# Fitting a minibinder to a restriction enzyme's S subunit

The target is subunit S of a bacterial restriction endonuclease, or possibly one domain of it.

Target sequence: MKAKDLKNSILQMAVEGKLVPQDPNDEPASVLLERIREEKHKLIAEGKAKFSKGGESIIYIGSDGSPYEKRVDAKGRVTSDKCIANEVPFEELPEGWAWARLETVYNFIDYRGKTPHKSPSGVRLMTASNIRQGYIDYTREEYISEDEYATRLSRGETHRGDLLFTTEAPMGYCAICEMKRCSCGQRVITLQNYGTAGPDNALFCQIILSPLFQIQVKDHATGTTAKGIKAAVLKELFLPLPPLAEQRRIVERVNELMPLVEEYGELEDAREELDAALPGRLRKSVLQLAVQGGLVPQDPADEPAGVLLER

The starting site is largely helical, mixing greasy side chains with charged ones. The binder has 67 residues and three helices.

Starting binder: ERARRRRLLLELLDIVEKLMDRSDSGDFSSFSYRRFFSSSSSSSGSSFRYLYDDLADYISVFDAEPS

Co-folded model of the target and the binder:
């Protein structure tokens, strides 16, 4: 089994609420969502966020145990209220968890349509070539001038700690911004908290990379050869939102386990490479001796010890 | 440190056992995560059982090593 498959399986357990126990004393995710909604309304009033196209999404569990979604217009009127059990990735979240659409949780900063004019130096430009799966590759260096940077601020400003998501080439990569000051290319969306109330971005980088979210990205991608996802579609994708205290415990647990998963994966890769390189006859002979309870030192000349070290 | 690492290995083994049980129950209506397995995983139950045995063996070797 590859380390990537084990990582994805652990992340899937995490997003289903099966990695750490729930604590009934935790503030439920619905309370976190209300605080995020309040902060979003403040930003909309300041012109720093847009009211959601199609109305504000509020997802709740109905009396029948199924997930429902209200859409609320700018005047606070409910314009629709319908069951979404056939739309969410799976039906049963743990008690205290909630479904939310990505736009409900994160403000989108999107530079599409503002082609960057690159320069030899200046403000760092983060492009899709820099954003990997949970980390940033700084090898490719691109810059824009201070004047170019200033013109791009009309779309918003990317900050350290924000999530950076690639819409194409590659599609669906995500990493946490480490730079105090940067701009982003047209294929990189910044996912920024609505003010101070928000989820744990270390966790949500992992949730975005999880099978739960990546399958949604793939299912809604467009194009045949070079697949991509449009921002308007990405905004509608579902995230499971744990209670904030549980989010922190999940991150701690993932961070404890992933180094062991990496180590196992490296050992497994080395074993597979060795098995492919060694003659099957030689490998069987050493295994037969080990099973017999003794790697008896061979008489000189049977086989060099170096041929045996690669198991 | 060695005690902490051993505890984490056992907890990882328990997680793999849960994943194996989940696969054996046949809940494939949630196919979202199967697409991220390597091409060698034709049955996720068999893959997790192999991984469980490998981890158990690794822990045995870990316990046998002098600190």
């Amino acid at each position: 089994m590859k380390a990537k498959d084990l990582k994805n399986s652990i992340l899937q357990m995490a997003v289903e609420g099966k990695l750490v126990p729930q604590d009934p004393n935790d503030e439920p995710a619905s309370v976190l969502l209300e605080r995020i909604r309040e902060e979003k309304h403040k930003l909309i009033a300041e012109g720093k966020a847009k009211f959601s196209k199609g109305g504000e999404s509020i997802i709740y569990i109905g009396s029948d145990g199924s997930p429902y979604e209200k859409r609320v217009d700018a005047k606070g009127r409910v314009t629709s209220d319908k069951c979404i059990a056939n739309e969410v990735p799976f039906e049963e979240l743990p008690e205290g968890w909630a479904w939310a659409r990505l736009e409900t949780v994160y403000n989108f900063i999107d530079y599409r349509g503002k082609t960057p004019h690159k320069s030899p130096s200046g403000v760092r430009l983060m492009t899709a070539s820099n954003i990997r799966q949970g980390y940033i590759d700084y090898t490719r260096e691109e810059y824009i001038s201070e004047d170019e940077y200033a013109t791009r601020l009309s779309r918003g400003e990317t900050h350290r700690g924000d999530l950076l998501f690639t819409t194409e080439a590659p599609m669906g990569y995500c990493a946490i911004c480490e730079m105090k000051r940067c701009s982003c290319g047209q294929r990189v969306i910044t996912l920024q908290n609505y003010g101070t109330a928000g989820p744990d971005n270390a966790l949500f980088c992992q949730i975005i990379l999880s099978p739960l979210f990546q399958i949604q990205v793939k299912d809604h991608a467009t194009g045949t050869t070079a697949k991509g996802i449009k921002a308007a579609v990405l905004k509608e994708l579902f995230l499971p939102l744990p209670p904030l205290a549980e989010q922190r415990r999940i991150v701690e647990r993932v961070n404890e386990l992933m180094p062991l998963v990496e180590e196992y994966g490296e050992l497994e890769d080395a074993r597979e490479e060795l098995d492919a390189a060694l003659p099957g006859r030689l490998r069987k002979s050493v295994l037969q001796l080990a099973v017999q309870g003794g790697l008896v030192p061979q008489d000189p000349a049977d086989e060099p010890a170096g041929v045996l070290l690669e198991r | 440190e060695r005690a902490r690492r051993r505890r984490l290995l056992l907890e990882l083994l328990d997680i793999v056992e849960k994943l194996m049980d989940r696969s054996d129950s046949g809940d494939f209506s949630s196919f979202s995560y199967r697409r991220f397995f390597s091409s060698s995983s034709s049955s996720s139950g068999s893959s997790f059982r192999y991984l469980y045995d490998d981890l158990a063996d690794y822990i045995s070797v870990f316990d046998a090593e002098p600190s």

Nothing here is measured: the structures are predictions, and every verdict on binding is inferred from them.

Binder helix 1 lies against the target's M13, L257 and L260, helix 2 against P211 and I215, and helix 3 against M1 and Y264. Each mutant is built on the best design so far, the current lead, and compared with it. Swapped residues always belong to the binder, and the residues they touch to the target.

## Helices 1 and 2

What do R35->Y and F36->E do together? R35 rests on I215 and forms a salt bridge with D219, while F36 touches N8, P211, Q214 and I215.

Result: Predicted binding is unchanged. The binder shifts, E36 finds no steady partner, and Y35 lies against P89 and I215. New packing may offset what is lost.

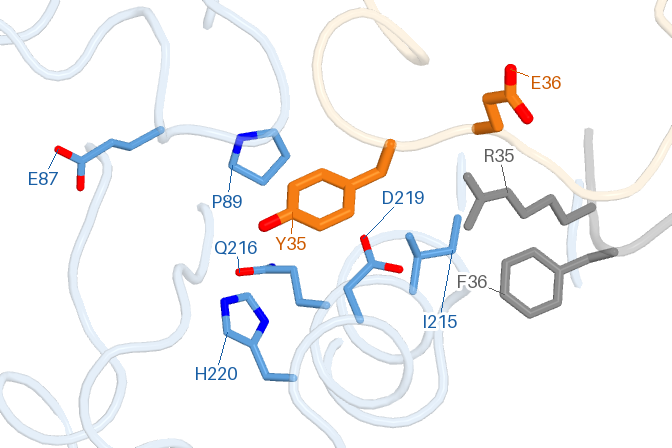
R35->Y and F36->E near P89, I215 and D219, overlaid on the new pose, with old side chains gray, new ones orange and target residues blue. The close-ups each come from a single predicted structure, whose polar contacts are dashed; only those that persist from model to model count as bonds in the text.

What if F36->E comes with E11->Y and L19->I instead? E11 pairs with R253, and L19 touches S9 and M13.

Result: A predicted loss, with no reliable placement of the binder. Disturbing two helices at once may be too much.

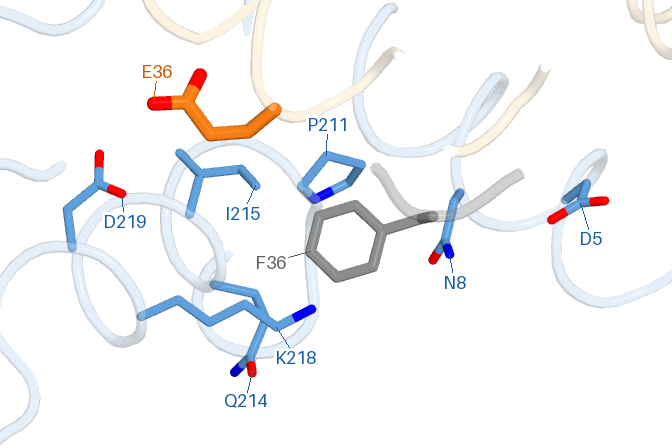
F36->E overlaid on the earlier pose, near N8, P211 and I215.

How about R5->K, V16->A, S38->E and G45->P? R5 touches L260 and pairs with E263, V16 grazes L6, and the others have no steady contact.

Result: The model rates it about level with the lead. K5, still long and positive, keeps both of arginine's contacts.

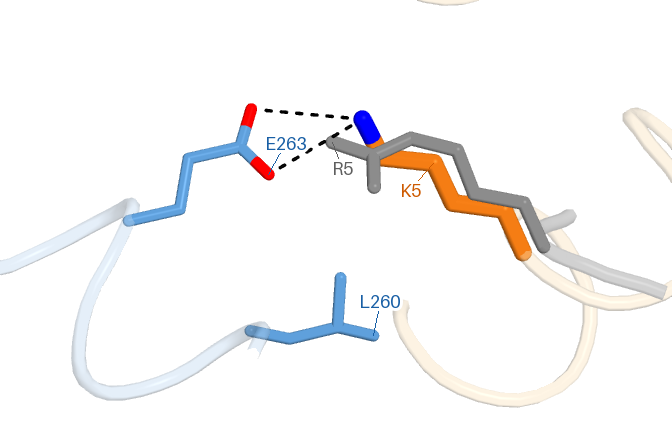
R5->K beside L260 and E263.

What happens with L12->F, Y33->K, F36->Y and F48->A? L12 sits on L257 and V261, Y33 on Q12, F36 on the P211 patch, and F48 on M1.

Result: This mutant is less likely to bind, by the model, and has no trustworthy pose. Removing two rings or crowding position 12 could be responsible.

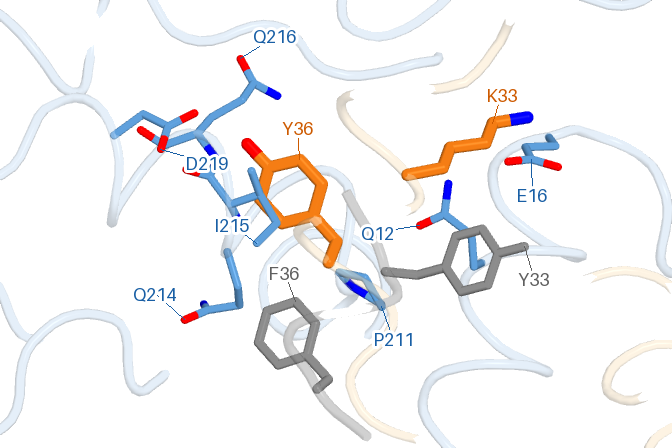
F36->Y and Y33->K overlaid on the earlier pose, near Q12, P211 and I215.

Does Y33->F alone matter, given that Y33 leans on Q12?

Result: Predicted binding holds steady. F33 also leans on Q12, so the hydroxyl appears dispensable. The starting design remains the lead.

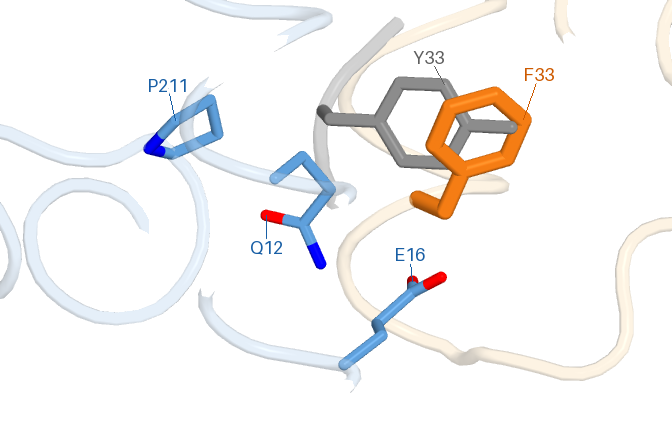
Y33->F near Q12, E16 and P211.

## Helix 3 and the target's first helix

What comes of L51->V and V61->R? L51 touches M1, L6 and Y264, while V61 has no steady partner.

Result: A predicted gain, and both swaps carry forward. V51 keeps M1 and Y264 but loses L6, and R61 makes no steady contact, so the contacts leave the gain unexplained.

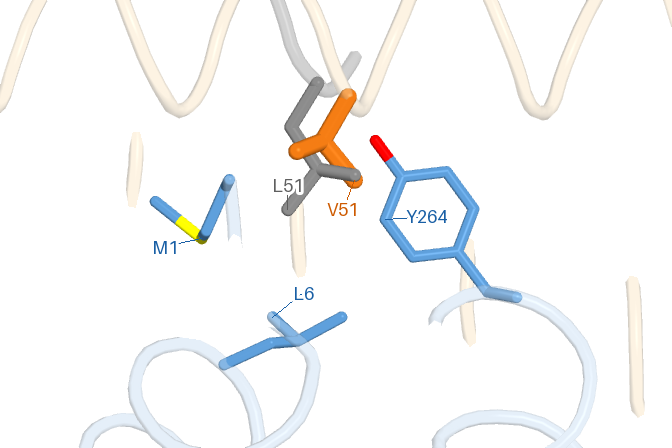
L51->V among M1, L6 and Y264.

How do F36->Y, S40->R, Y50->E and Y58->L fare? F36 covers N8, P211, Q214 and I215. S40 hydrogen-bonds to D5 and Y50 to R271, while Y58 only brushes E263.

Result: Predicted binding is improved, and all four join the lead. Y36 keeps most of the ring's packing and adds a hydrogen bond to N8, while R40 forms a salt bridge with D5. E50 and L58 merely graze Y264 and L267. The new polar links plausibly help, though no swap is isolated.

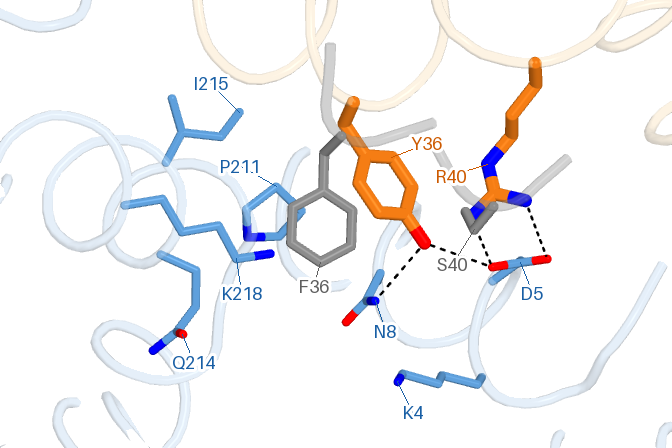
F36->Y and S40->R near D5, N8 and P211.

What about R4->D, S30->H, F48->L and V51->E? R4 grazes E256, S30 hydrogen-bonds to E16, F48 touches M1 and S9, and V51 touches M1 and Y264.

Result: The predicted loss is large, and no convincing pose emerges. One suspect is the charge at 51, in a spot that has accepted two hydrophobic residues.

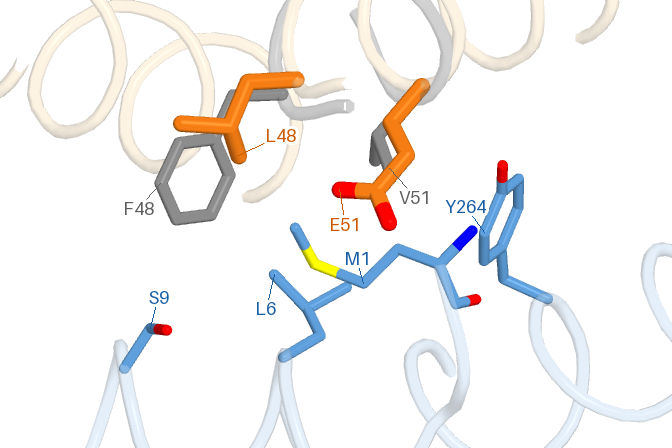
V51->E and F48->L overlaid on the earlier pose, near M1, L6, S9 and Y264.

## Around the start of helix 2

What follows from S30->D, S32->Y and Y33->F? S30 hydrogen-bonds to E16, S32 touches L212, and Y33 lies on S9 and Q12.

Result: The mutant is more likely to bind, by the model, and becomes the current lead. Y32 spreads across Q12, P211 and I215, while D30 has no steady contact and F33 just grazes S9. Since Y33->F was neutral earlier, the broad ring at 32 is a likely, though unproven, contributor.

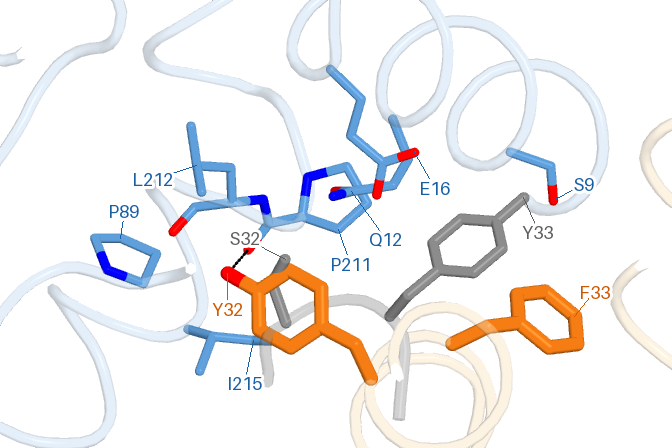
S32->Y and Y33->F near Q12, P211 and I215.

What does S29->K do at a loop position with no steady target contact?

Result: No real change in predicted binding. K29 finds no partner either, and the lead keeps its serine.

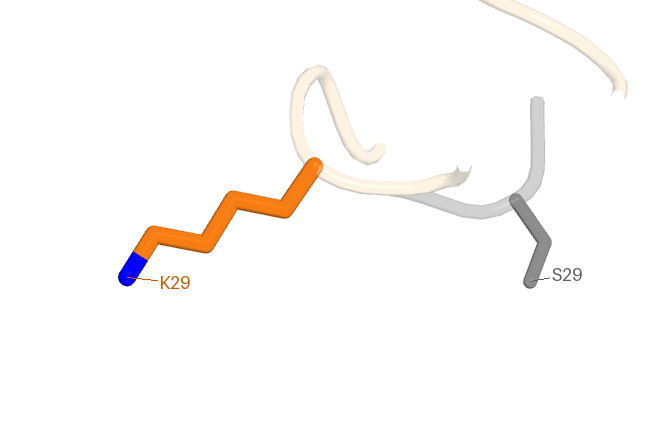
S29->K overlaid on the new pose, with no target residue close enough to draw.

And S29->K together with K18->Y? The binder's K18 rests on M13.

Result: Predicted binding stays about the same. In a shifted pose, Y18 keeps M13 and hydrogen-bonds to the target's K18, while K29 stays free. The binder's I15 loses the target's L19, so the changes may cancel.

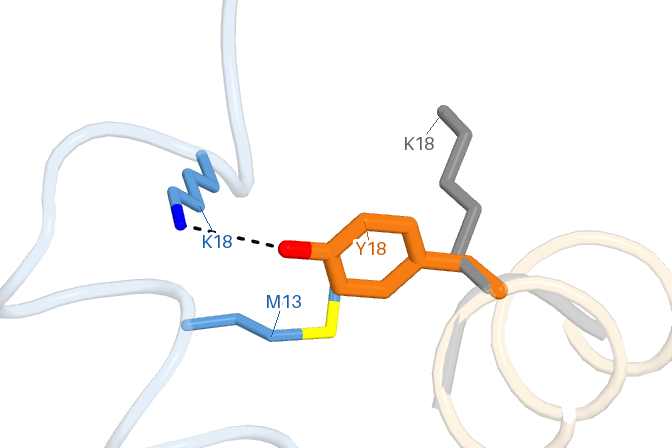
The binder's K18->Y beside the target's M13 and K18.

## Across the binding face

Where do F37->Q, E50->S and L55->Y take things? F37 touches N8 and P211, E50 pairs with R271 but sits near the like-charged E268, and L55 brushes Y264.

Result: Predicted binding is reduced, and the pose moves. Y55 lies on Y264 and hydrogen-bonds to the backbone of L260, but Q37 and S50 make only glancing contacts. Losing a ring and a salt bridge probably outweighs the additions.

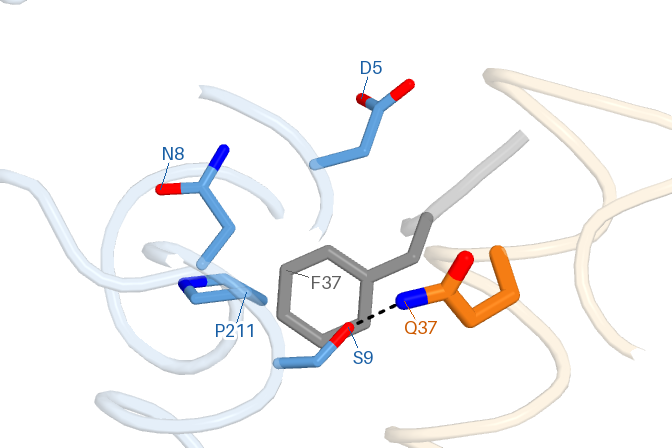
F37->Q near D5, N8, S9 and P211.

What is the effect of F31->R, where the phenylalanine has no steady partner?

Result: This single swap gives a predicted gain and is kept. R31 hydrogen-bonds to the backbone of A85, N86 and V88, packs against N86 and P89, and makes a backbone-to-backbone bond with P89. Arginine's long reach and several hydrogen-bond donors likely suit this loop's carbonyl oxygens, which a phenyl ring cannot satisfy.

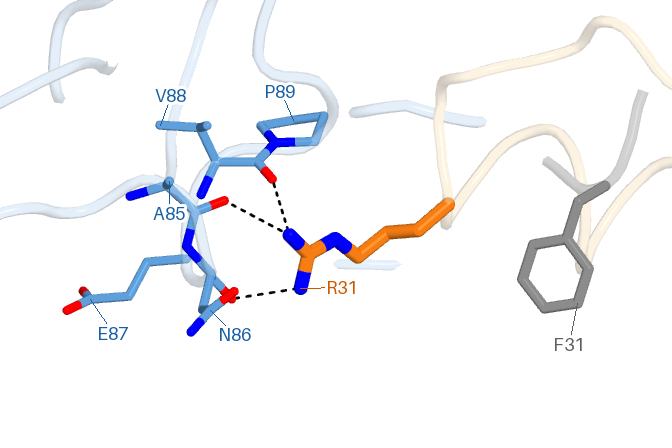
F31->R overlaid on the new pose, beside the loop from A85 to P89.

Do S23->V and S39->E matter, when neither serine steadily touches the target?

Result: The model finds this mutant less likely to bind. Neither new residue makes steady contact, yet the binder's R22 loses M13, D30 loses packing on Q12, and R31 loses its bond to A85. The effect seems indirect, perhaps through the binder's own shape.

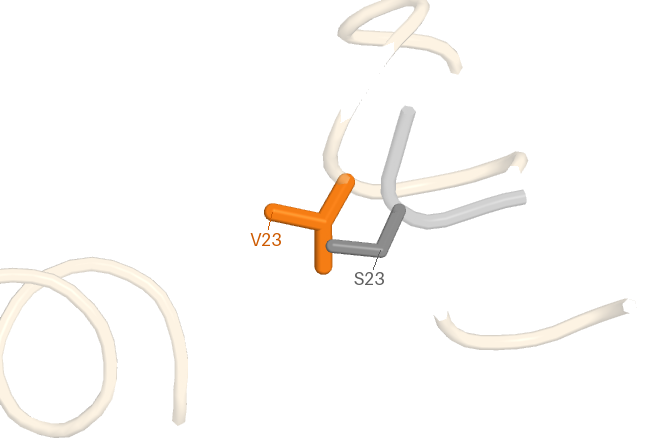
S23->V, with no target residue close enough to draw.

## The surface near P89 and Q12

How does the lead respond to S29->L, F33->Q and F48->E? S29 now grazes P89 and F90, F33 touches S9, Q12 and P211, and F48 touches M1 and S9.

Result: Predicted binding falls sharply, leaving no dependable pose. Replacing two packed rings with polar side chains is a plausible cause, though L29 may contribute.

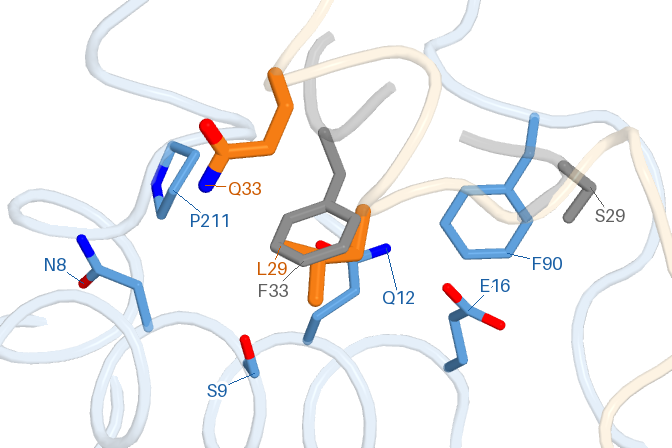
F33->Q and S29->L overlaid on the earlier pose, near Q12, F90 and P211.

What of Y32->L, F33->A, L58->S and R61->Y? Y32 touches P89, I215 and Q216, and F33 touches S9, Q12 and P211. L58 now sits on V286, L287 and V296, while R61 touches L287, V296 and D299 and pairs with D302.

Result: A large predicted loss, with a shifted pose. L32 still packs against P89, L212 and I215, but A33 and S58 have no steady contacts, and Y61 touches only P304. Stripping packing from two helices, along with a salt bridge, likely explains it.

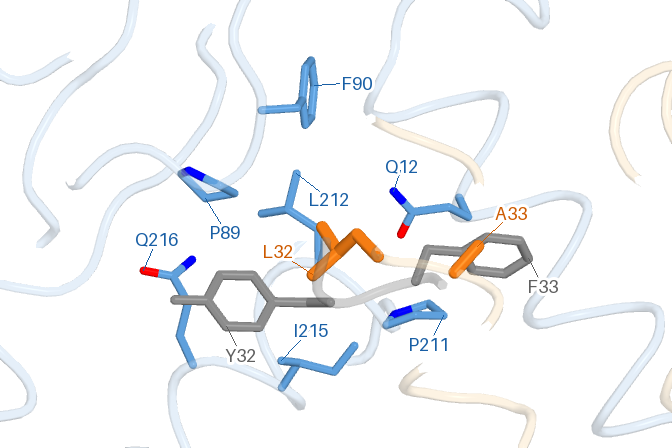
Y32->L and F33->A near Q12, P89, P211 and I215.

What does S29->K do in this lead, where S29 brushes P89 and F90?

Result: Predicted binding is greatly reduced. K29 gains a salt bridge with E92, but the binder's R22 loses M13, D30 loses packing on Q12, and R31 loses its bond to A85. The swap was neutral before R31 arrived, so lysine may now disturb the fit against the target's loop.

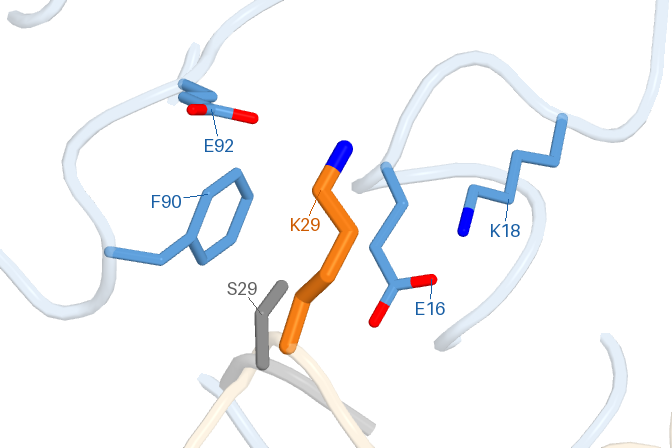
S29->K near the target's E16, K18, F90 and E92.

## What this target wants

The best design is the F31->R mutant, which also carries S30->D, S32->Y, Y33->F, F36->Y, S40->R, Y50->E, L51->V, Y58->L and V61->R. By the model, it is far more likely to bind than the start, and its interface is predicted with confidence.

Final binder: ERARRRRLLLELLDIVEKLMDRSDSGDFSDRYFRRYFSSRSSSSGSSFREVYDDLADLISRFDAEPS

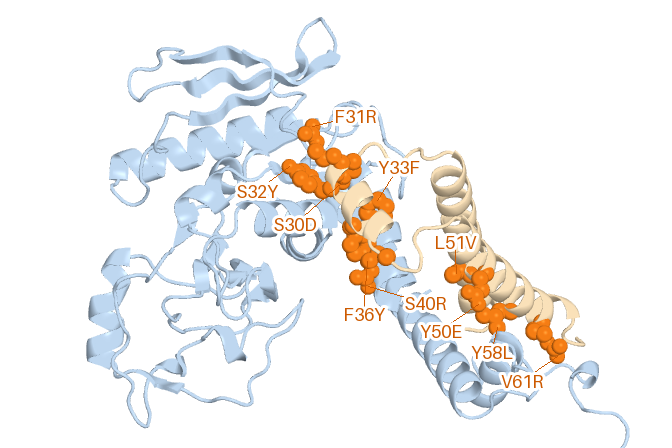
The final complex, with the target pale blue, the binder pale orange and side chains that differ from the start as orange spheres.

On helix 1, the predictions favor keeping the leucines at 9, 12 and 19, which cover the target's L260, V261 and M13. Charged partners flank them: the binder's R5 (or lysine) for E263, E11 for R253, and R22 for E16.

Around helix 2, the clearest preference is arginine at 31, bonding to the backbone of the target's A85 to V88 loop. The favored designs also put rings at 32, 33 and 36 against Q12, P211 and I215, and arginine at 40 opposite D5.

On helix 3, they have hydrophobic residues at 48, 51 and 58, facing M1, Y264 and the V286 patch, with acids at 50 and 54 for R271 and arginine at 61 for D302.

The predictions discourage small or polar residues at 33, losing the ring at 48, and charge at 51, though all of these come from combined swaps. They also disfavor lysine at 29 once R31 is present: a new salt bridge can come at the expense of the contacts around it.